# Fitting a nanobody to a Pseudomonas antitoxin

Oily side chains gain from being buried, while charged and polar ones need partners to replace the water they lose. This site mixed both kinds on a mostly helical surface, with leucines and valines among glutamates, a glutamine and a lysine. The chemical problem was to cover one kind without stranding the other.

The target was a Pseudomonas toxin-antitoxin system antitoxin component of the TIGR02293 family, possibly a single domain of it. All structures and binding effects here are model predictions, and experiments might show something different.

Target sequence: MSSSRQAQQFCSDSSSPLEALLNGREAASGSYSVYKLVESLTFDDLARMARAADESRESQMVAAVLGVSPSTVRRRFKHPGKLLNPDQGGRALRFSQVLTKAQDILGDRLTASRWFFEPAIGLGGEAPARLLLNPFGYELVVDLMTRIEYGVYH

Starting nanobody: QVQLQESGGGLVQAGGSLRLSCAASERTVFLIYIGWFRQGPGKEREFAAAISWLGGGTYYADSVKGRFTISRDNDKNTVYLQMNSLKPDDTAVYYCAATKRFLSMGRLRPEQVDYWGQGTQVTVSS

Structure prediction before any mutation:
């Protein structure tokens, strides 16, 4: 187990959903805006992010971001270099950031993935994945995660 | 590593306006909040305003609500603080601040800031 880490050094080489989505872009330039990043994301970037989050839920994750049924996902991947539209790109960023942070807070990938898709009492019975489809829902999910990290519930 | 660079400070008469800018560089998609703190003469550094980086929600200290507006540039990694109806009590060094931590809204404390700018002086004369 631990010997395999010598080649990959602390999973710094893109094990997180956010790093997988970025695929080395890093946004290293000072002029590289979130808006321009969103417009550069492809279906392949999305698939890579989904696999980093949870391989067993790849189709579900991709379908949620794209706004299509899971059965439609396979046809869409015949063109992996095709760009996401701006709404899909924004959702991919929100998904990847939240999943990455959830892995840190909850301790492992599968726990974070399960939490992400399951209804939460703190979100009025909605799943985080559902709320992250838009920016307002993102703020609610971030607020919940803040309370989970500090262990404060009402 | 995120670097923050402020500009736009200066001297202004009470009742006037200033607009501060903060340019953020590198890896900004990891940020949860970016915003502004200020430190007046003889006072502790205090929260002024913040914007949720990916969500766009804005948060203000009670002392600046209605007078200050935080916003971001869609084409750049830049945040603005529009300060209207300035008072002598607004005299302070204003610091751009950013964090990768999930935090309670409106409860951002200096200890929770991961990145600080160098600060820009705003002086409001009576």
């Amino acid at each position: 187990m631990s010997s395999s880490r010598q080649a990959q050094q602390f999973c710094s080489d893109s094990s997180s959903p956010l790093e997988a989505l970025l695929n080395g872009r890093e946004a290293a330039s000072g002029s590289y805006s979130v808006y321009k990043l969103v417009e550069s994301l492809t279906f392949d970037d999305l698939a890579r992010m989904a696999r980093a989050a949870d391989e067993s839920r790849e189709s579900q994750m991709v379908a949620a971001v794209l706004g299509v049924s899971p059965s439609t996902v396979r046809r869409r991947f015949k063109h992996p270099g095709k760009l996401l539209n701006p709404d899909q790109g924004g959702r991919a960023l929100r998904f990847s950031q939240v999943l990455t942070k959830a892995q840190d807070i909850l301790g492992d990938r599968l726990t974070a993935s399960r939490w992400f898709f399951e209804p939460a009492i703190g979100l009025g019975g909605e799943a985080p994945a559902r709320l992250l489809l838009n920016p307002f829902g993102y703020e609610l999910v971030v607020d919940l995660m803040t309370r989970i990290e500090y262990g404060v519930y009402h | 590593q995120v670097q923050l660079q402020e500009s736009g400070g200066g001297l202004v008469q009470a009742g006037g306006s200033l607009r501060l800018s903060c340019a953020a560089s590198e890896r900004t998609v990891f940020l949860i909040y970016i915003g502004w703190f200020r430190q007046g003469p003889g006072k502790e550094r205090e929260f002024a305003a913040a914007i949720s980086w990916l969500g766009g929600g804005t948060y203000y200290a009670d002392s600046v609500k209605g007078r200050f507006t935080i916003s971001r540039d869609n084409d750049k990694n830049t945040v603005y603080l529009q300060m209207n109806s300035l008072k002598p009590d607004d005299t302070a060094v204003y610091y751009c601040a950013a964090t990768k931590r999930f935090l309670s809204m409106g409860r951002l404390r200096p200890e929770q800031v991961d990145y600080w700018g160098q600060g820009t002086q705003v002086t409001v004369s009576s």

Numbering runs sequentially along each chain, without an antibody scheme. Every swap was made in the nanobody, and each step was compared with the incumbent, the best design so far.

## Step 1: L31M and L54R

In CDR1, L31 made a backbone hydrogen bond to the target's Q97. In CDR2, L54 lay against the target's V34, L93, Q97 and Y138. Predicted affinity was much lower with the swaps, and no reliable pose emerged. Pushing arginine's charge into a largely oily patch was a plausible cause, although L31M was not tested separately.

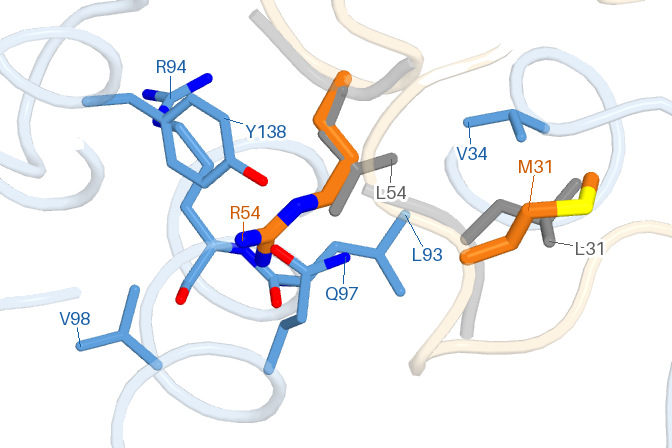
L54R and L31M near target V34, L93, Q97 and Y138, with old side chains gray, new ones orange and target residues blue. Throughout, dashed lines are the polar contacts of just the one model drawn; the text goes by what most predictions agree on, which may be fewer bonds.

## Step 2: I32N

The CDR1 residue I32 rested on the target's Q97. Computed binding went down sharply with asparagine there, and the complex could not be placed with confidence. In these surroundings, a polar amide apparently could not make up for isoleucine's packing.

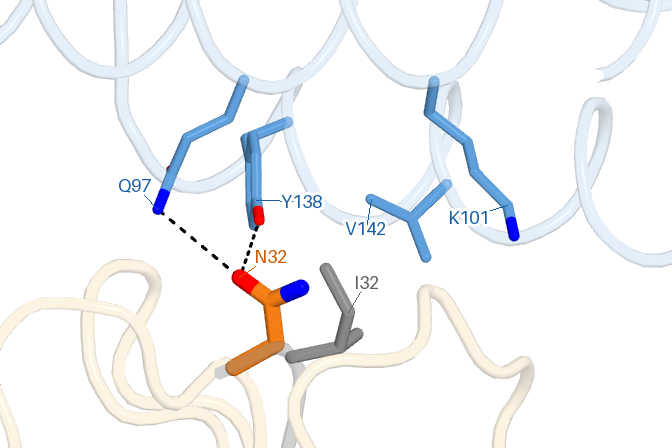
I32N with target Q97, K101, Y138 and V142.

## Step 3: E26M and F30E

The binder's E26 grazed the target's S29, while F30 in CDR1 covered the target's L18, E19 and L22. The predicted effect was about neutral, so the incumbent stayed. M26 formed a backbone hydrogen bond with the target's G30, but E30 sat near the like-charged target E19, and the binder's L54 lost touch with target V34. Gains and losses may have cancelled.

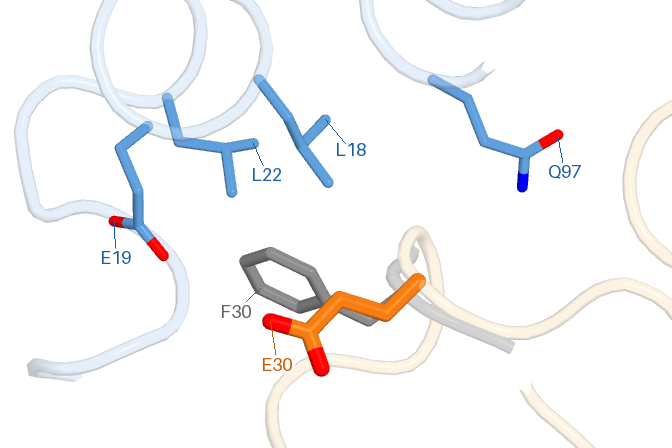
F30E beside target L18, E19 and L22.

## Step 4: L54M and G56A

L54 occupied the target patch around L93, and G56, also in CDR2, only brushed the target's E139. Computed binding was essentially unchanged, and neither swap was kept. M54 held the target's L93, Q97 and Y138 but missed V34. A56 packed against the target's P135 and hydrogen-bonded to E139 through its backbone, perhaps offsetting a looser fit at 54.

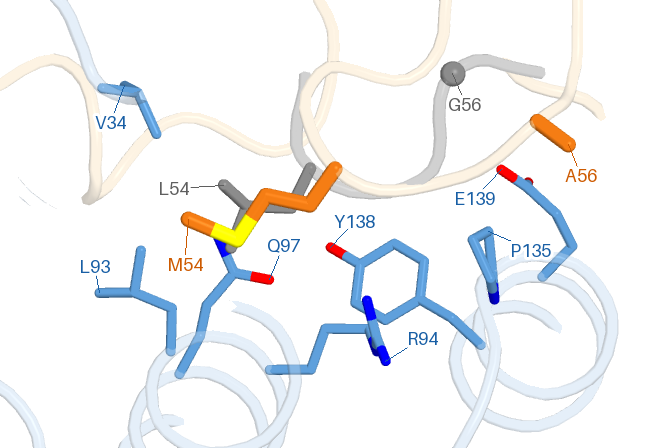
L54M and G56A with target V34, L93, Q97, P135, Y138 and E139.

## Step 5: V29L and F102W

V29 in CDR1 touched the target's L22 and L37, and its backbone bonded to Q97. F102 in CDR3 lay across the target's K101, V142, M145 and T146. The variant underperformed badly in silico and had no dependable pose. Both swaps added bulk at packed positions, so crowding at either could have been responsible.

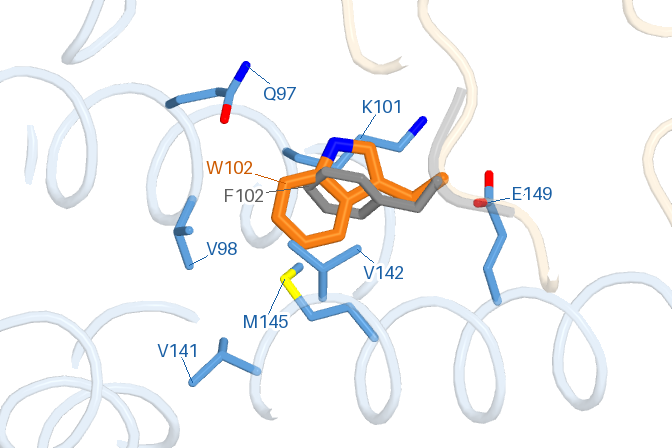
F102W near target K101, V142 and M145.

## Step 6: W53F and L54M

These CDR2 neighbours both touched the target's V34, with L54 also reaching L93, Q97 and Y138. The predicted effect was strongly negative, leaving no trustworthy pose. L54M had been tolerated alongside G56A, which cast suspicion on W53F or this particular pairing.

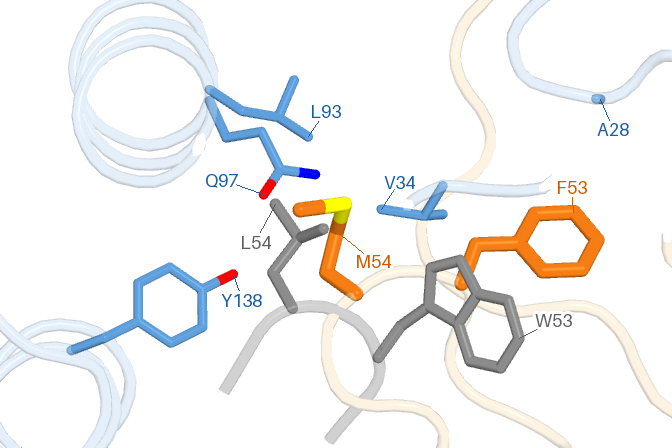
W53F and L54M with target V34, L93, Q97 and Y138.

## Step 7: W53L and M105F

W53 leaned on the target's V34, and M105 in CDR3 on its D143. Predicted affinity was higher, and this pair became the incumbent. Neither new side chain held a steady target contact. Elsewhere, the binder's L54 gained packing on target R94, and its framework R72 hydrogen-bonded to target Y35. The nanobody may have settled differently, but the contacts did not reveal which swap helped.

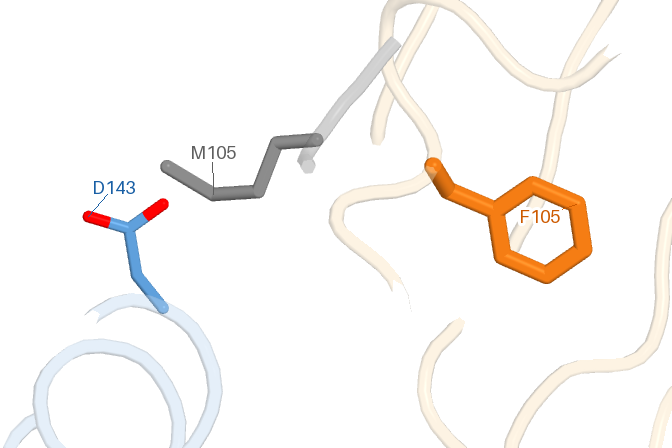
M105F and target D143.

## Step 8: F102I and S104E

In CDR3, F102 packed against the target's K101, V142 and M145 and made a backbone bond to T146, while S104 hydrogen-bonded to target D143. Computed binding fell steeply, with no credible pose. Isoleucine removed a broad ring, and glutamate put a negative charge where serine had met an aspartate. Either could have been costly.

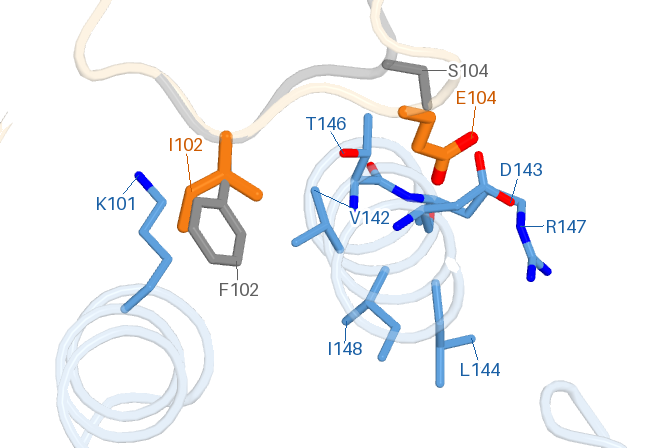
F102I and S104E near target K101, V142, D143 and T146.

## Step 9: G56A

G56 now made a backbone hydrogen bond to the target's E139. Alanine outperformed it in silico and was carried forward. A56 kept that bond, added a backbone-to-backbone bond with the target's P135, and packed on P135 and F136. The framework's N77 also reached target S33. The methyl group probably filled a small space while steadying the loop, since alanine is less flexible than glycine.

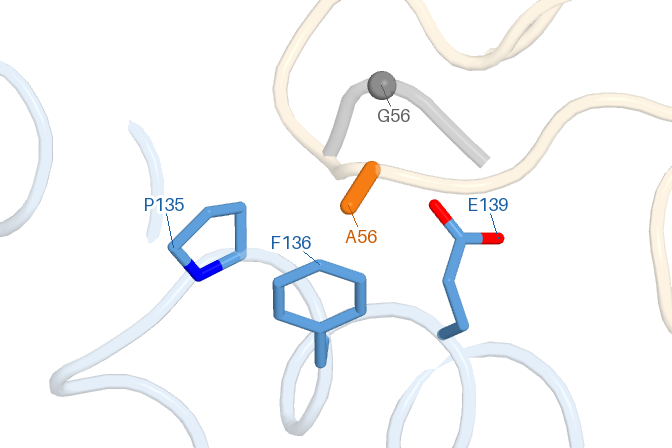
G56A with target P135, F136 and E139.

## Step 10: A56G and R101N

A56 sat against the target's P135 and F136 and bonded to E139, whereas R101 in CDR3 had no lasting target contact. Predicted affinity was far lower, and the pose became uncertain. Giving up the methyl likely hurt, but the step 7 design had managed with glycine, so R101N also seemed unfavorable in this setting.

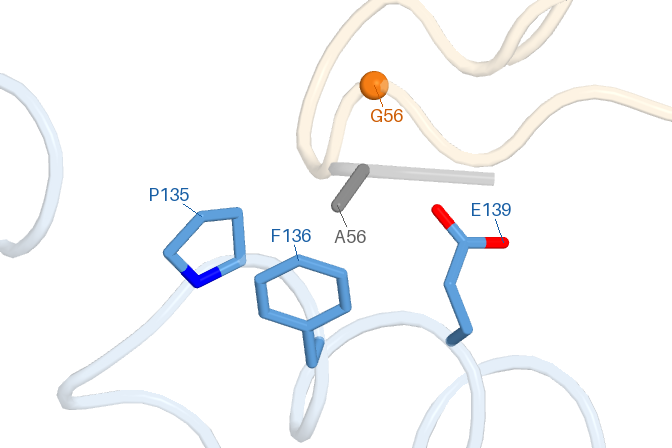
A56G near target P135, F136 and E139.

## Step 11: I32T and A56G

I32 still rested on the target's Q97, and A56 on its P135 and F136. The pair underperformed by a wide margin in silico, yielding no convincing pose. This variant amounted to the step 7 design plus I32T, suggesting that the smaller, more polar threonine added to the cost of losing alanine.

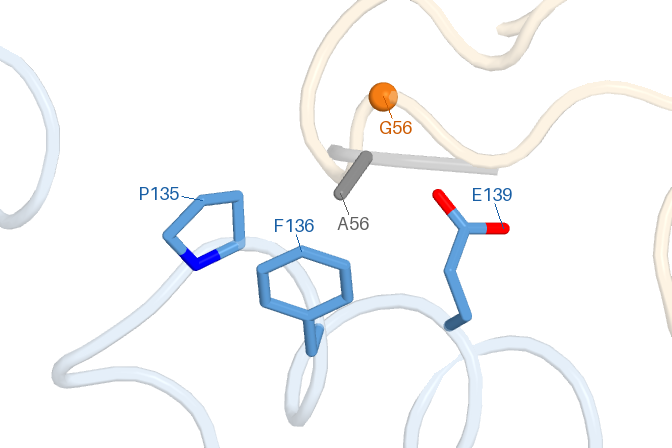
A56G shown with target P135, F136 and E139.

## Step 12: F30I and Y33M

F30 covered the target's L18 and L22, and its CDR1 neighbour Y33 skimmed the target's E139 and V142. Computed binding went down heavily, and no pose was well supported. Both swaps removed aromatic rings. Since F30E had been tolerated in an earlier pairing, Y33M was a reasonable suspect, though unproven.

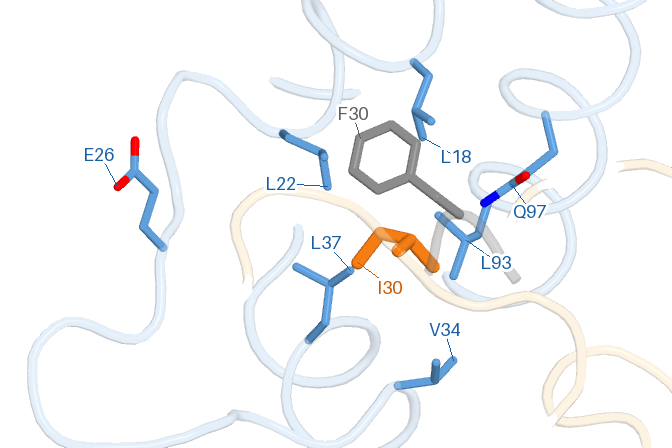
F30I among target L18, L22, L37, L93 and Q97.

## Step 13: Y33M and A56W

Y33 lightly touched the target's E139 and V142, while A56 fitted against its P135 and F136. The predicted effect was severely negative, without a reliable pose. Tryptophan may have overfilled a space suited to a methyl, but the accompanying Y33M prevented a clean verdict.

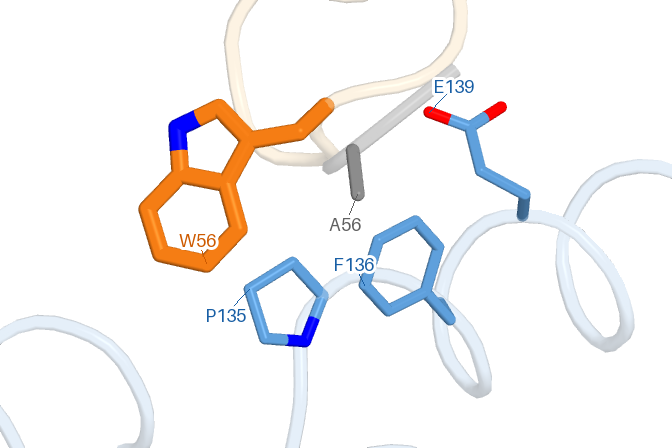
A56W beside target P135, F136 and E139.

## Step 14: I32N

This swap again replaced the isoleucine on the target's Q97, now with L53, A56 and F105 in the binder. Predicted affinity was much lower. N32 only grazed the target's Q97 and Y138. Backbone bonds from the binder's V29 and L31 to Q97 vanished, as did the one from F102 to target T146. New packing of binder N77 on target Y32 apparently could not compensate.

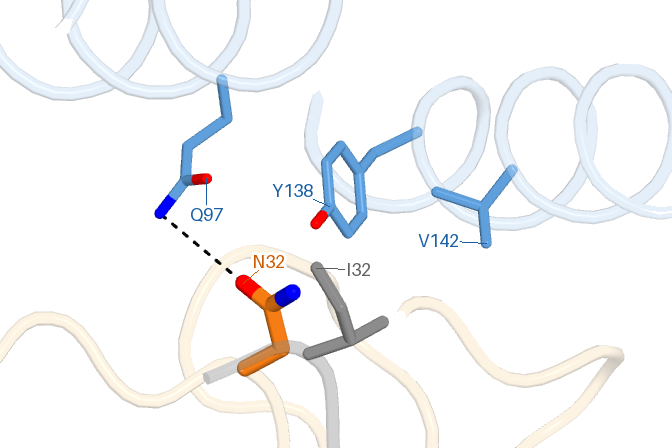
I32N with target Q97, Y138 and V142.

## Step 15: E26M and Y33D

The binder's E26 brushed the target's own E26 and its A28, S29 and G30, while Y33 lay near target E139 and V142. Computed binding dropped a long way, and no firm pose remained. E26M had been tolerated in step 3, making aspartate the likelier problem: it removed a ring and brought negative charge toward E139.

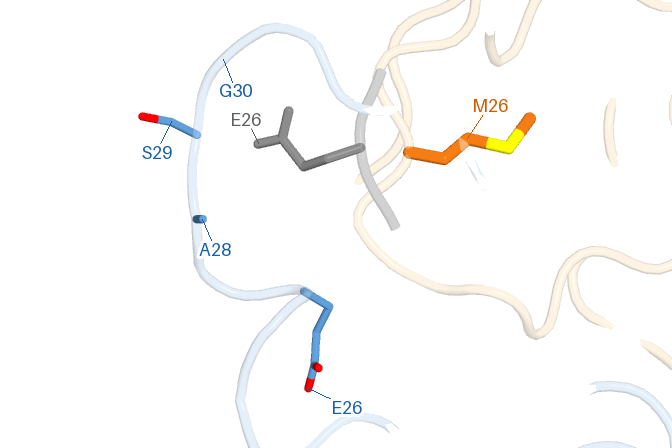
The binder's E26M near target E26, A28, S29 and G30.

## Step 16: I32N and R101N

I32 packed on the target's Q97, and R101 had no steady partner. With asparagine at both positions, the design outperformed the incumbent in silico and replaced it.

N32 packed on Q97 and hydrogen-bonded to the target's Y138, while N101 hydrogen-bonded to the target's K101. The binder's V29 and L31 lost their backbone bonds to Q97, but its K100 gained one and F30 gained packing there. Binder Y59 also packed on target E139, while N77 lost its bond to target Y32.

Only R101N distinguished this variant from step 14, yet it had fared poorly alongside I32 and G56. The asparagines therefore seemed to depend on each other. Removing a positive charge near the target's lysine may have let the loops settle where both amides found partners.

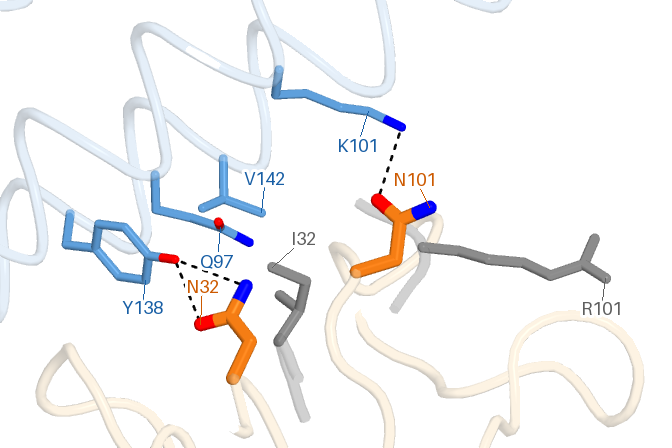
I32N and R101N with target Q97, K101, Y138 and V142.

## Step 17: K100R

K100 in CDR3 made a backbone hydrogen bond to the target's Q97. Predicted affinity held about level with arginine, so lysine stayed. R100 kept the bond and added a salt bridge to the target's E26, and binder R72 bonded to target Y35. The salt bridge may have gained little over contact with water.

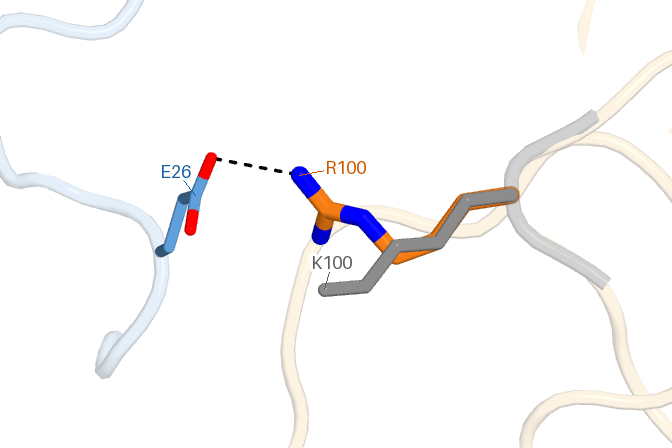
K100R and target E26.

## What the predictions favor

The best design came from step 16 and carried I32N, W53L, G56A, R101N and M105F. Its predicted binding was far better than the starting nanobody's, with moderate confidence in the interface.

Final nanobody: QVQLQESGGGLVQAGGSLRLSCAASERTVFLNYIGWFRQGPGKEREFAAAISLLGAGTYYADSVKGRFTISRDNDKNTVYLQMNSLKPDDTAVYYCAATKNFLSFGRLRPEQVDYWGQGTQVTVSS

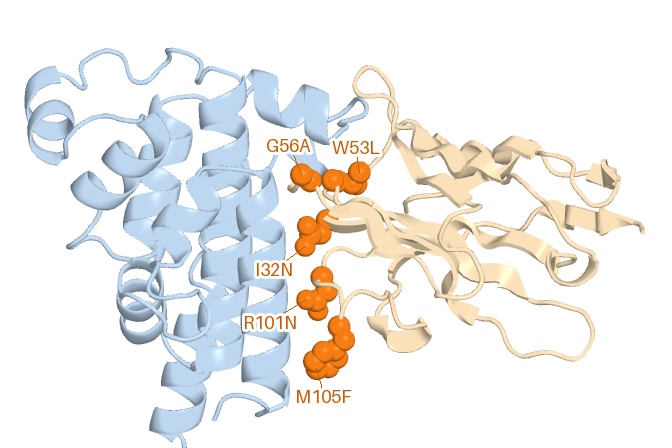
The final complex, with the target pale blue, the binder pale orange and side chains that differ from the start as orange spheres.

The predictions favored hydrophobic cover around the target's Q97. Binder F30 spanned it along with L18, L22 and L93, L54 lay on L93 and Y138, and F102 covered V98, K101, V142 and M145. Further along, binder F105 ended up against target T146 and Y150.

At the polar groups, they favored neutral hydrogen-bonding partners. Binder Y33, S52 and Y59 all bonded to the target's E139, and asparagines at 32 and 101, installed together, served its Y138 and K101. Position 56 suited a small alanine against target P135 and F136.

The changes to avoid were a polar residue at 32 without its partner at 101 and, less certainly because they came in pairs, charge at 54, acids at 33 or 104, a bulky residue at 56, and replacement of Y33 or F102.